Designing a minibinder against a Bacillus prophage protein

The target is a prophage protein from an unclassified Bacillus, possibly a single domain of it.

Target sequence: MNISFSELQTAAKRLDNLHSLISTWETMSNASDTEVELLNVIDHLTRISSMLCTVLKDEQGDETENPAGYIAKKITISEEAINCYLLQKQKFQL

Starting binder sequence: MSLMEMHQRYLDILRNDYGYNKFTADDIVSGYMKVLRFYRKAVRNGEDIDNFDEALDVYADSKYMNHLRDDGISDDELAEYGDAFLDLYNEYEA

Backbone model:
Amino acid sequence: MNISFSELQTAAKRLDNLHSLISTWETMSNASDTEVELLNVIDHLTRISSMLCTVLKDEQGDETENPAGYIAKKITISEEAINCYLLQKQKFQL
Amino acid sequence: MSLMEMHQRYLDILRNDYGYNKFTADDIVSGYMKVLRFYRKAVRNGEDIDNFDEALDVYADSKYMNHLRDDGISDDELAEYGDAFLDLYNEYEA
């Protein structure tokens, strides 16, 4: 594997910080509900990426209970969010 | 205390005091940060919500809270975790 444990740990930390930035900015800003839907997709992909990095570096630690279930659920939530966003965009493009 | 510090302190409570892994703790804090966003938006728009504790009740059935219920978090647990978040929010506002 061409990525080291240290690189995976650093990537997971940066992704965790990105999640925190998205969550706090979303709360403090006047972001529209449409913008929030896209931020939710980015946040869920960020959390999927962090889970993958954690699994690759730890394999079977306590932090990764049911990784497949976690990833599948975040994909479903992201699909829901992007569909809401696309519907909102269609309404404004008419 | 900054909103980023409140976010981190809430994560620390969920992980250290309630025993959640990082990924479940991230899901829980995200739900309550969404309720906080809705509360701030309601106040900004002059809507009839008197305080954050009321917002927790008004948005108890939001899709974000329902995602937590789908993960097996009980209504009693959500009430307790909401109270813990409210305590930190009151500290943030002080």

All structures and binding effects described here were computed, and none was measured in the laboratory.

1. The first step made the mutation Glu47→Asp in a binder loop, where the glutamate had no lasting contact with the target. The variant was predicted to bind more tightly than the starting design and became the current lead. The shorter aspartate made no lasting contact either, so the interface contacts did not explain the gain.

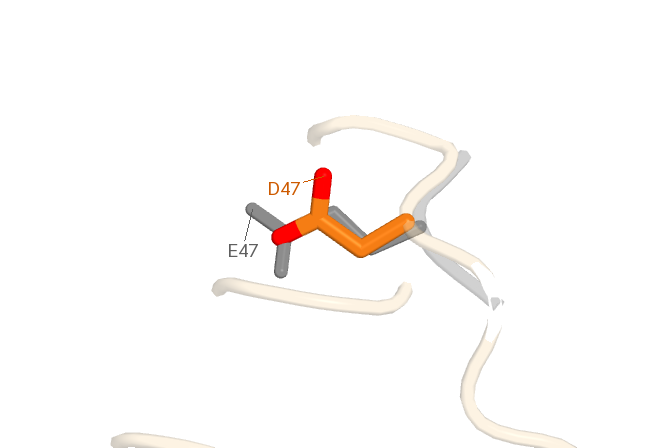
Glu47→Asp, with no target residue near enough to draw; close-ups show old side chains in gray, new ones in orange and target residues in blue. Here and below, any dashes link polar atoms that lie close in one sampled model; the description keeps to bonds found in a majority of the models.

2. Phe23→Val, Lys34→Gln and Arg44→Tyr were combined in the binder's second helix. Phe23 had rested against the target's Arg47, Ser50, Met51, Thr54 and Tyr70. Lys34 had formed a salt bridge with target Glu26 and a hydrogen bond with target Asn40, while Arg44 had hydrogen-bonded to target Asn30. The combination was expected to reduce affinity sharply and was dropped. No reliable bound arrangement emerged. Valine may have been too small to replace the ring, and glutamine lacks lysine's charge, but these effects could not be separated.

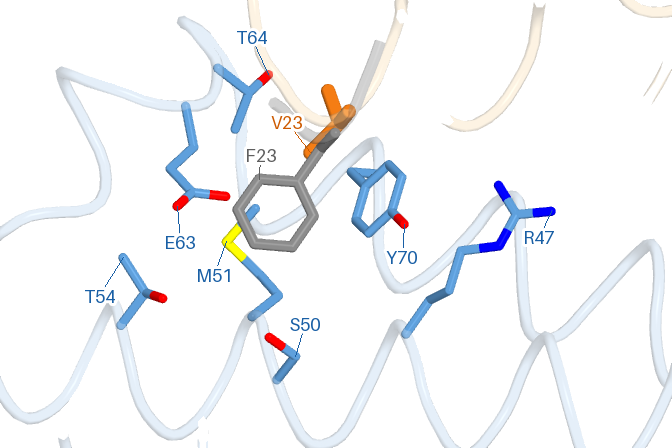
Phe23→Val among target residues including Arg47, Ser50, Met51, Thr54 and Tyr70.

3. Leu36→Tyr, Arg37→Lys and Arg44→Phe altered the same helix. Leu36 had touched the target's Thr27, and Arg44 its Asn30. Arg37 had lain along target Glu26, Thr27 and Val36, bonding to the Ala31 backbone and pairing with Asp33. This variant was predicted to bind far more weakly, so the lead stood. Its position on the target was too uncertain to assign contacts. Added aromatic bulk or the loss of arginine's branched hydrogen-bonding group could have contributed.

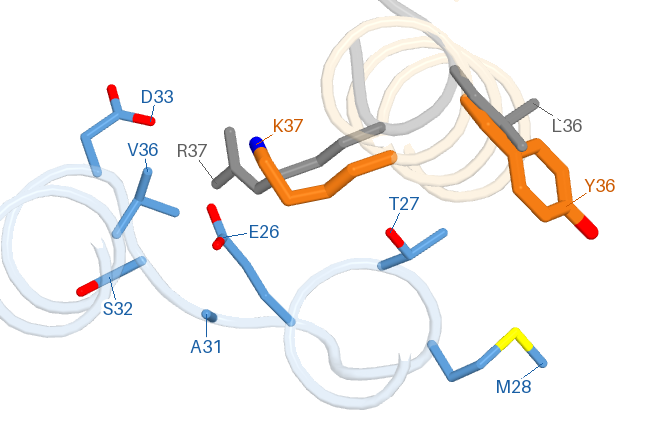
Arg37→Lys and Leu36→Tyr near the target's Glu26, Thr27, Ala31, Asp33 and Val36.

4. Leu36→Phe alone replaced the leucine resting on the target's Thr27. Weaker binding was predicted, and leucine was retained. Phenylalanine touched the same threonine and found no additional partner, suggesting that a rigid ring suited this spot less well than a smaller aliphatic side chain.

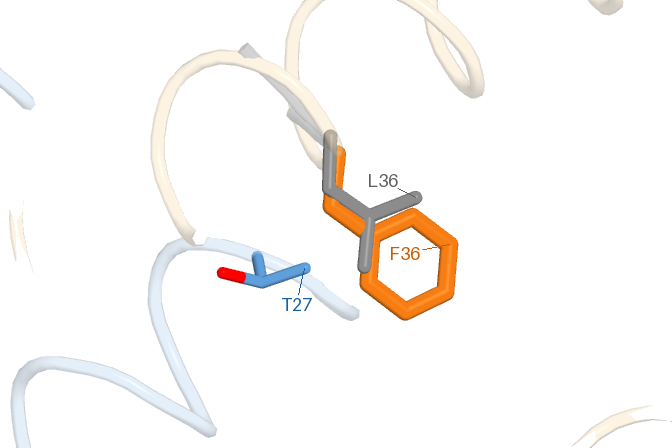
Leu36→Phe beside the target's Thr27.

5. This step joined His7→Arg and Asn16→Asp in the binder's first helix with Lys63→Arg in its fourth. His7 had touched target Thr24, Asn16 had no persistent partner, and Lys63 had formed a salt bridge with target Glu37. Together they were expected to enhance affinity greatly, and all three entered the current lead. Arg7 hydrogen-bonded to target His19 and lay against Ser20, while Arg63 bridged both target Glu37 and Glu80. Binder Asp16 stayed out of contact. Elsewhere, binder Asp26 gained a hydrogen bond to target His19, and binder Tyr64 met target Ile77. Arginine's reach and broad charged tip plausibly helped, although this step could not divide the credit.

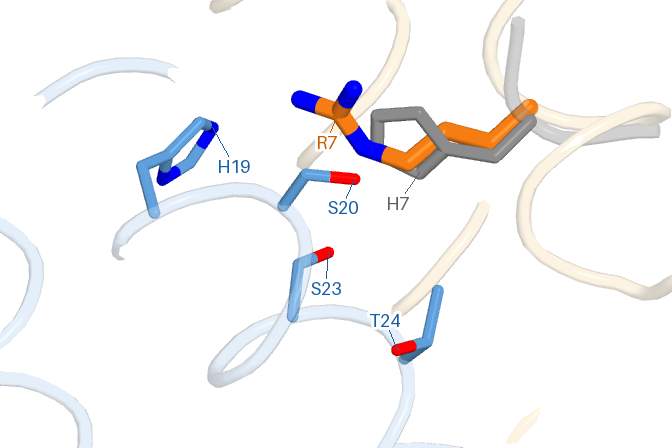
His7→Arg near the target's His19, Ser20, Ser23 and Thr24.

6. Next came Asp27→Ala and Arg44→Asp in the second helix, with Arg63→Asn in the fourth. Asp27 had paired with the target's Lys73 and Lys74, Arg44 with its Asn30, and Arg63 with its Glu37 and Glu80. The prediction was for much weaker binding, and the set was discarded. Ala27 and Asp44 had no lasting partners, and Asn63 only grazed target Glu80. Binder Lys41 also lost its salt bridge to target Asp33. Removing complementary charges at several sites was the likely cost.

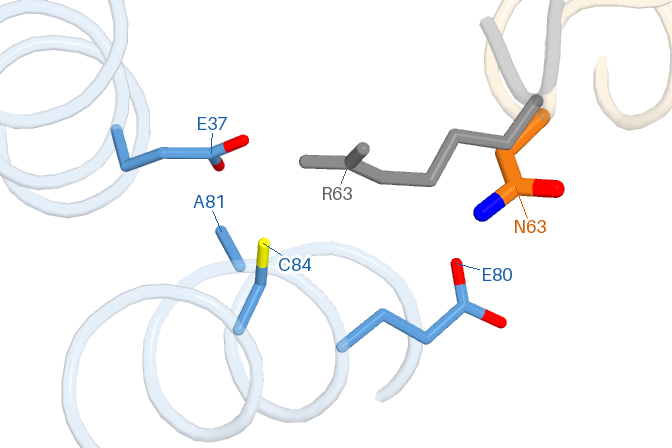
Arg63→Asn facing the target's Glu37, Glu80, Ala81 and Cys84.

7. Arg7→Ser, Lys34→Arg and Asp71→Glu spanned the first, second and fourth helices. Arg7 had engaged the target's His19 and Ser20, Lys34 its Glu26 and Asn40, and Asp71 its Lys73. The trio was expected to reduce affinity substantially and was not kept. Arg34 preserved the lysine's bonds, but Ser7 no longer reached the target, and Glu71 touched target Lys73 without the former salt bridge. The lost interactions pointed toward positions 7 and 71, without isolating either.

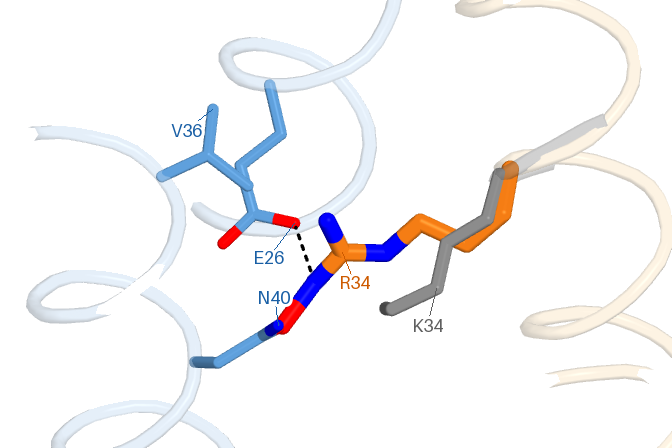
Lys34→Arg beside the target's Glu26, Val36 and Asn40.

8. His67→Trp enlarged a fourth-helix residue that had leaned on target Ile77 and hydrogen-bonded to target Glu80. The mutant was predicted to bind more weakly, so histidine stayed. Tryptophan still met Ile77 and made a backbone hydrogen bond with target Lys73, but the Glu80 bond disappeared. Binder Arg63 and Tyr64 also lost close contact with target Glu80 and Ile77, respectively. The larger ring may have unsettled its neighbors.

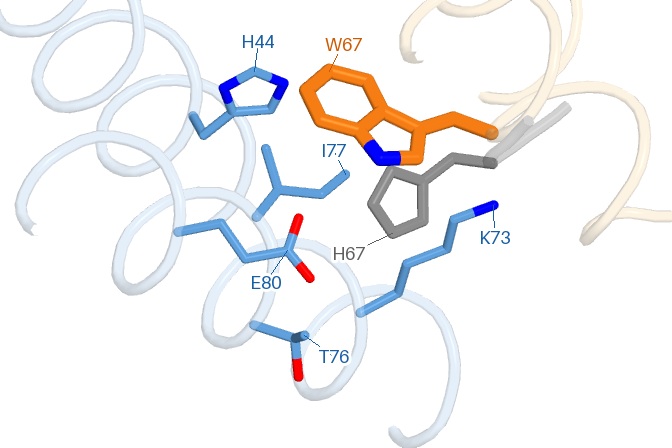
His67→Trp near the target's Lys73, Thr76, Ile77 and Glu80.

9. Arg7→His in the first helix accompanied Asp26→Glu and Leu36→Tyr in the second. Arg7 and Asp26 had both hydrogen-bonded to target His19, Asp26 had also paired with target Arg47, and Leu36 had touched target Thr27. This combination was expected to reduce affinity, leaving the lead unchanged. His7 merely brushed the target, while Glu26 kept the His19 bond but lost the salt bridge. Tyr36 reached target Thr27 and Met28, and binder Met33 lost its backbone bond with that threonine. A shorter residue at 7 and a ring at 36 were both plausible liabilities.

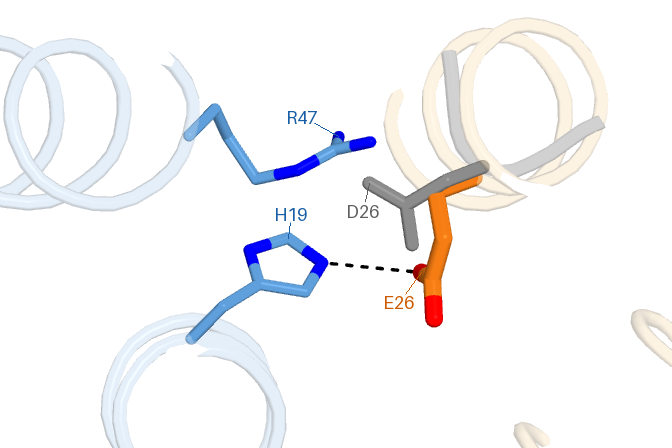
Asp26→Glu with the target's His19 and Arg47.

10. Lys22→Asn and Arg37→Trp in the second helix were tested with Arg63→His in the fourth. The original residues had formed salt bridges with the target: Lys22 with Asp16, Arg37 with Asp33, and Arg63 with Glu37 and Glu80. Far weaker binding was predicted, and none of the mutations was adopted. Asn22 made only glancing contacts, and His63 none that lasted. Trp37 kept the bond to the target's Ala31 backbone and lay against its Asp33 and Val36. All those salt bridges were gone, which probably outweighed the ring's contacts on this acidic surface.

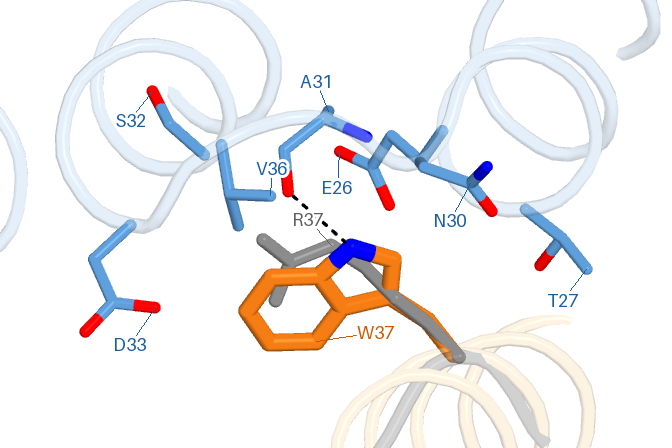
Arg37→Trp near target residues including Ala31, Asp33 and Val36.

11. This step combined Met4→Arg in the first helix, Arg37→Lys in the second and Tyr92→Ile in the fifth. Met4 had touched target Leu21, Arg37 had bonded to target Ala31 and Asp33, and Tyr92 had skimmed target Met28. The variant was predicted to bind more weakly and was set aside. Arg4 exchanged the hydrophobic contact for a hydrogen bond to target Ser20, and Ile92 had no lasting partner. Lys37 turned to the backbone of target Glu26 and Ser29, giving up Asp33. Keeping a positive charge thus did not preserve the salt bridge, though the other mutations may have shared the cost.

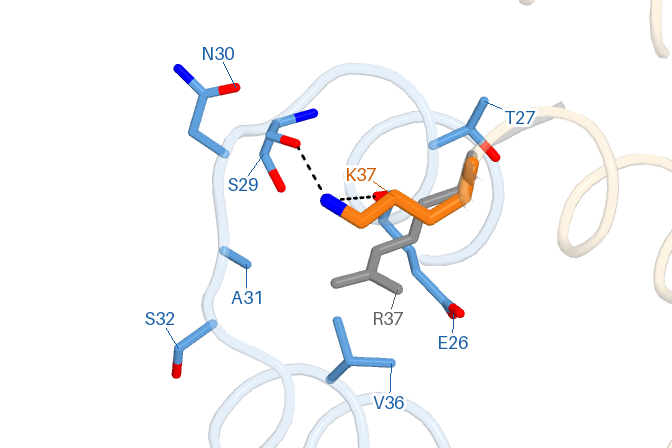
Arg37→Lys near target residues including Glu26, Thr27, Ser29 and Ala31.

12. Asp26→Glu was now made by itself, lengthening the residue that had bonded to the target's His19 and Arg47. Predicted affinity was essentially unchanged, and the lead kept aspartate. Glutamate maintained the His19 hydrogen bond and touched Arg47 without a salt bridge, while binder Ser30 gained a bond to target His19. The site apparently accepted either acid, implying that the loss in step 9 depended on the other mutations.

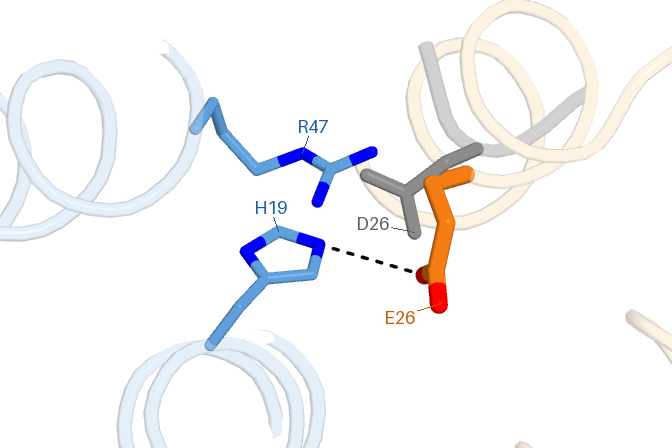
Asp26→Glu, as a single mutation, beside the target's His19 and Arg47.

13. Arg7→Met, Lys22→Leu and Phe23→Leu placed aliphatic side chains in the first two helices. Arg7 had bonded to target His19, Lys22 had paired with target Asp16, and Phe23 had covered the target patch around Met51 and Tyr70. A large reduction in affinity was expected, and the lead remained. The binder could not be placed reliably on the target. Losing polar bonds along with the aromatic ring was a possible cause, but no single mutation could be blamed.

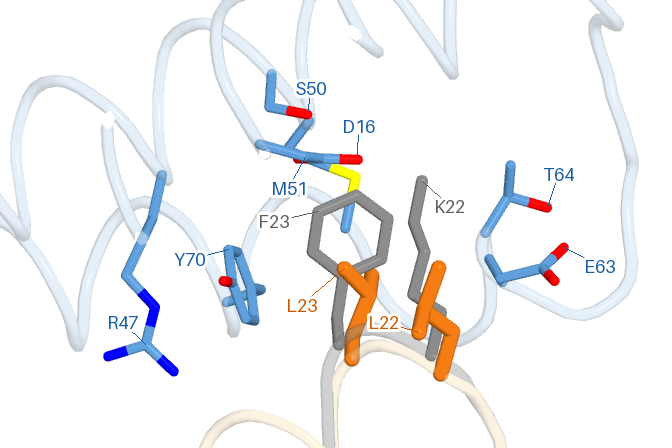
Phe23→Leu and Lys22→Leu near target residues including Asp16, Arg47, Met51 and Tyr70.

14. Arg63→Asn alone replaced the arginine spanning the target's Glu37 and Glu80. It was predicted to bind more weakly, so arginine was kept. Asparagine touched Glu80 but formed neither salt bridge, and binder Tyr64 lost its hydrogen bond to target Asn40. This supported a need for a long, positive side chain here. The predicted loss was smaller than in step 6, suggesting that the other mutations there had added to it.

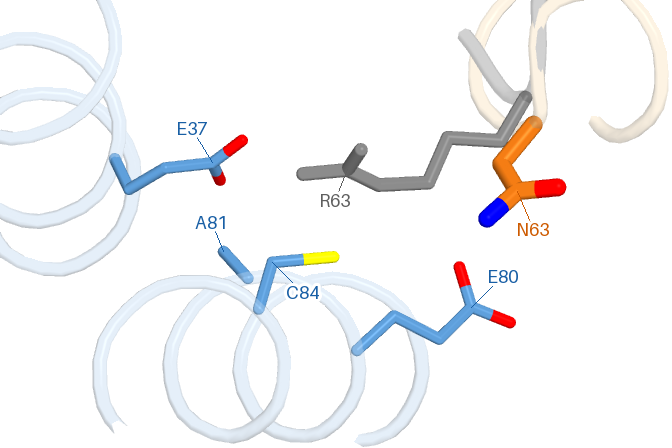
Arg63→Asn, as a single mutation, near the target's Glu37 and Glu80.

15. Arg44→Leu replaced the second-helix residue that had hydrogen-bonded to Asn30 in a target loop. The variant was predicted to bind about as tightly as the current lead, which stayed in place. Leucine scarcely reached Asn30, but binder Arg40 and Lys41 gained bonds to the backbone of target Ser29 and Ala31. These may have compensated, making the Asn30 bond dispensable.

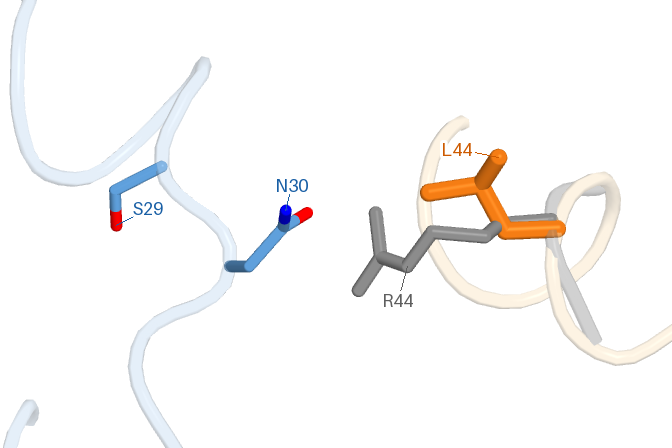
Arg44→Leu beside the target's Ser29 and Asn30.

16. His67→Arg changed the fourth-helix residue contacting the target's Ile77 and Glu80. It was expected to reduce affinity and was not carried forward. Arginine kept the Ile77 contact and formed a salt bridge with Glu80. However, binder Arg63 no longer nestled against that glutamate, and binder Tyr64 lost its bond to target Asn40. As with tryptophan, a larger side chain seemed to disturb its neighbors.

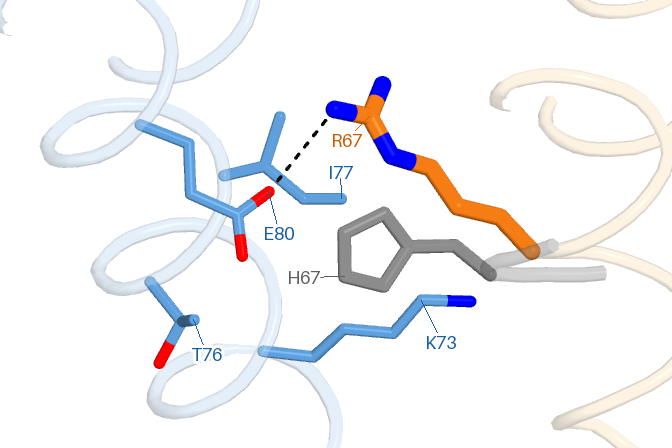
His67→Arg near the target's Lys73, Thr76, Ile77 and Glu80.

The best design overall came from step 5 and carried His7→Arg, Asn16→Asp, Glu47→Asp and Lys63→Arg. It was predicted to bind far more tightly than the starting design, with a confidently modelled interface.

Final binder sequence: MSLMEMRQRYLDILRDDYGYNKFTADDIVSGYMKVLRFYRKAVRNGDDIDNFDEALDVYADSRYMNHLRDDGISDDELAEYGDAFLDLYNEYEA

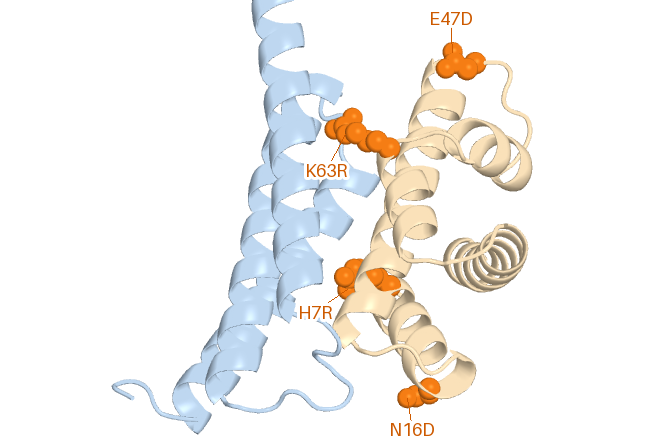
The final complex, with the target in pale blue, the binder in pale orange and side chains differing from the start as orange spheres.

For this target, the predictions favor a binder whose second helix carries most of the interface, supported by the first and fourth. The clearest preferences, from single mutations, are at binder positions 63, 67 and 36: arginine spanning target Glu37 and Glu80, a compact histidine beside target Ile77, and leucine against target Thr27. Aspartate is also favored over glutamate at binder position 47, for reasons the contacts leave open.

Combined mutations suggest, less firmly, keeping binder Phe23 on the target's Met51 and Tyr70 patch and binder Arg7 within reach of target His19. They also favor matched charges: binder Lys22, Lys34 and Arg37 opposite target Asp16, Glu26 and Asp33, and binder Asp27 and Asp71 opposite target Lys73 and Lys74. Binder position 26 tolerates either acid, and 44 tolerates leucine. The changes to avoid, according to the predictions, are rings at 36, larger side chains at 67, and neutral replacements for the salt-bridging residues, particularly Arg63.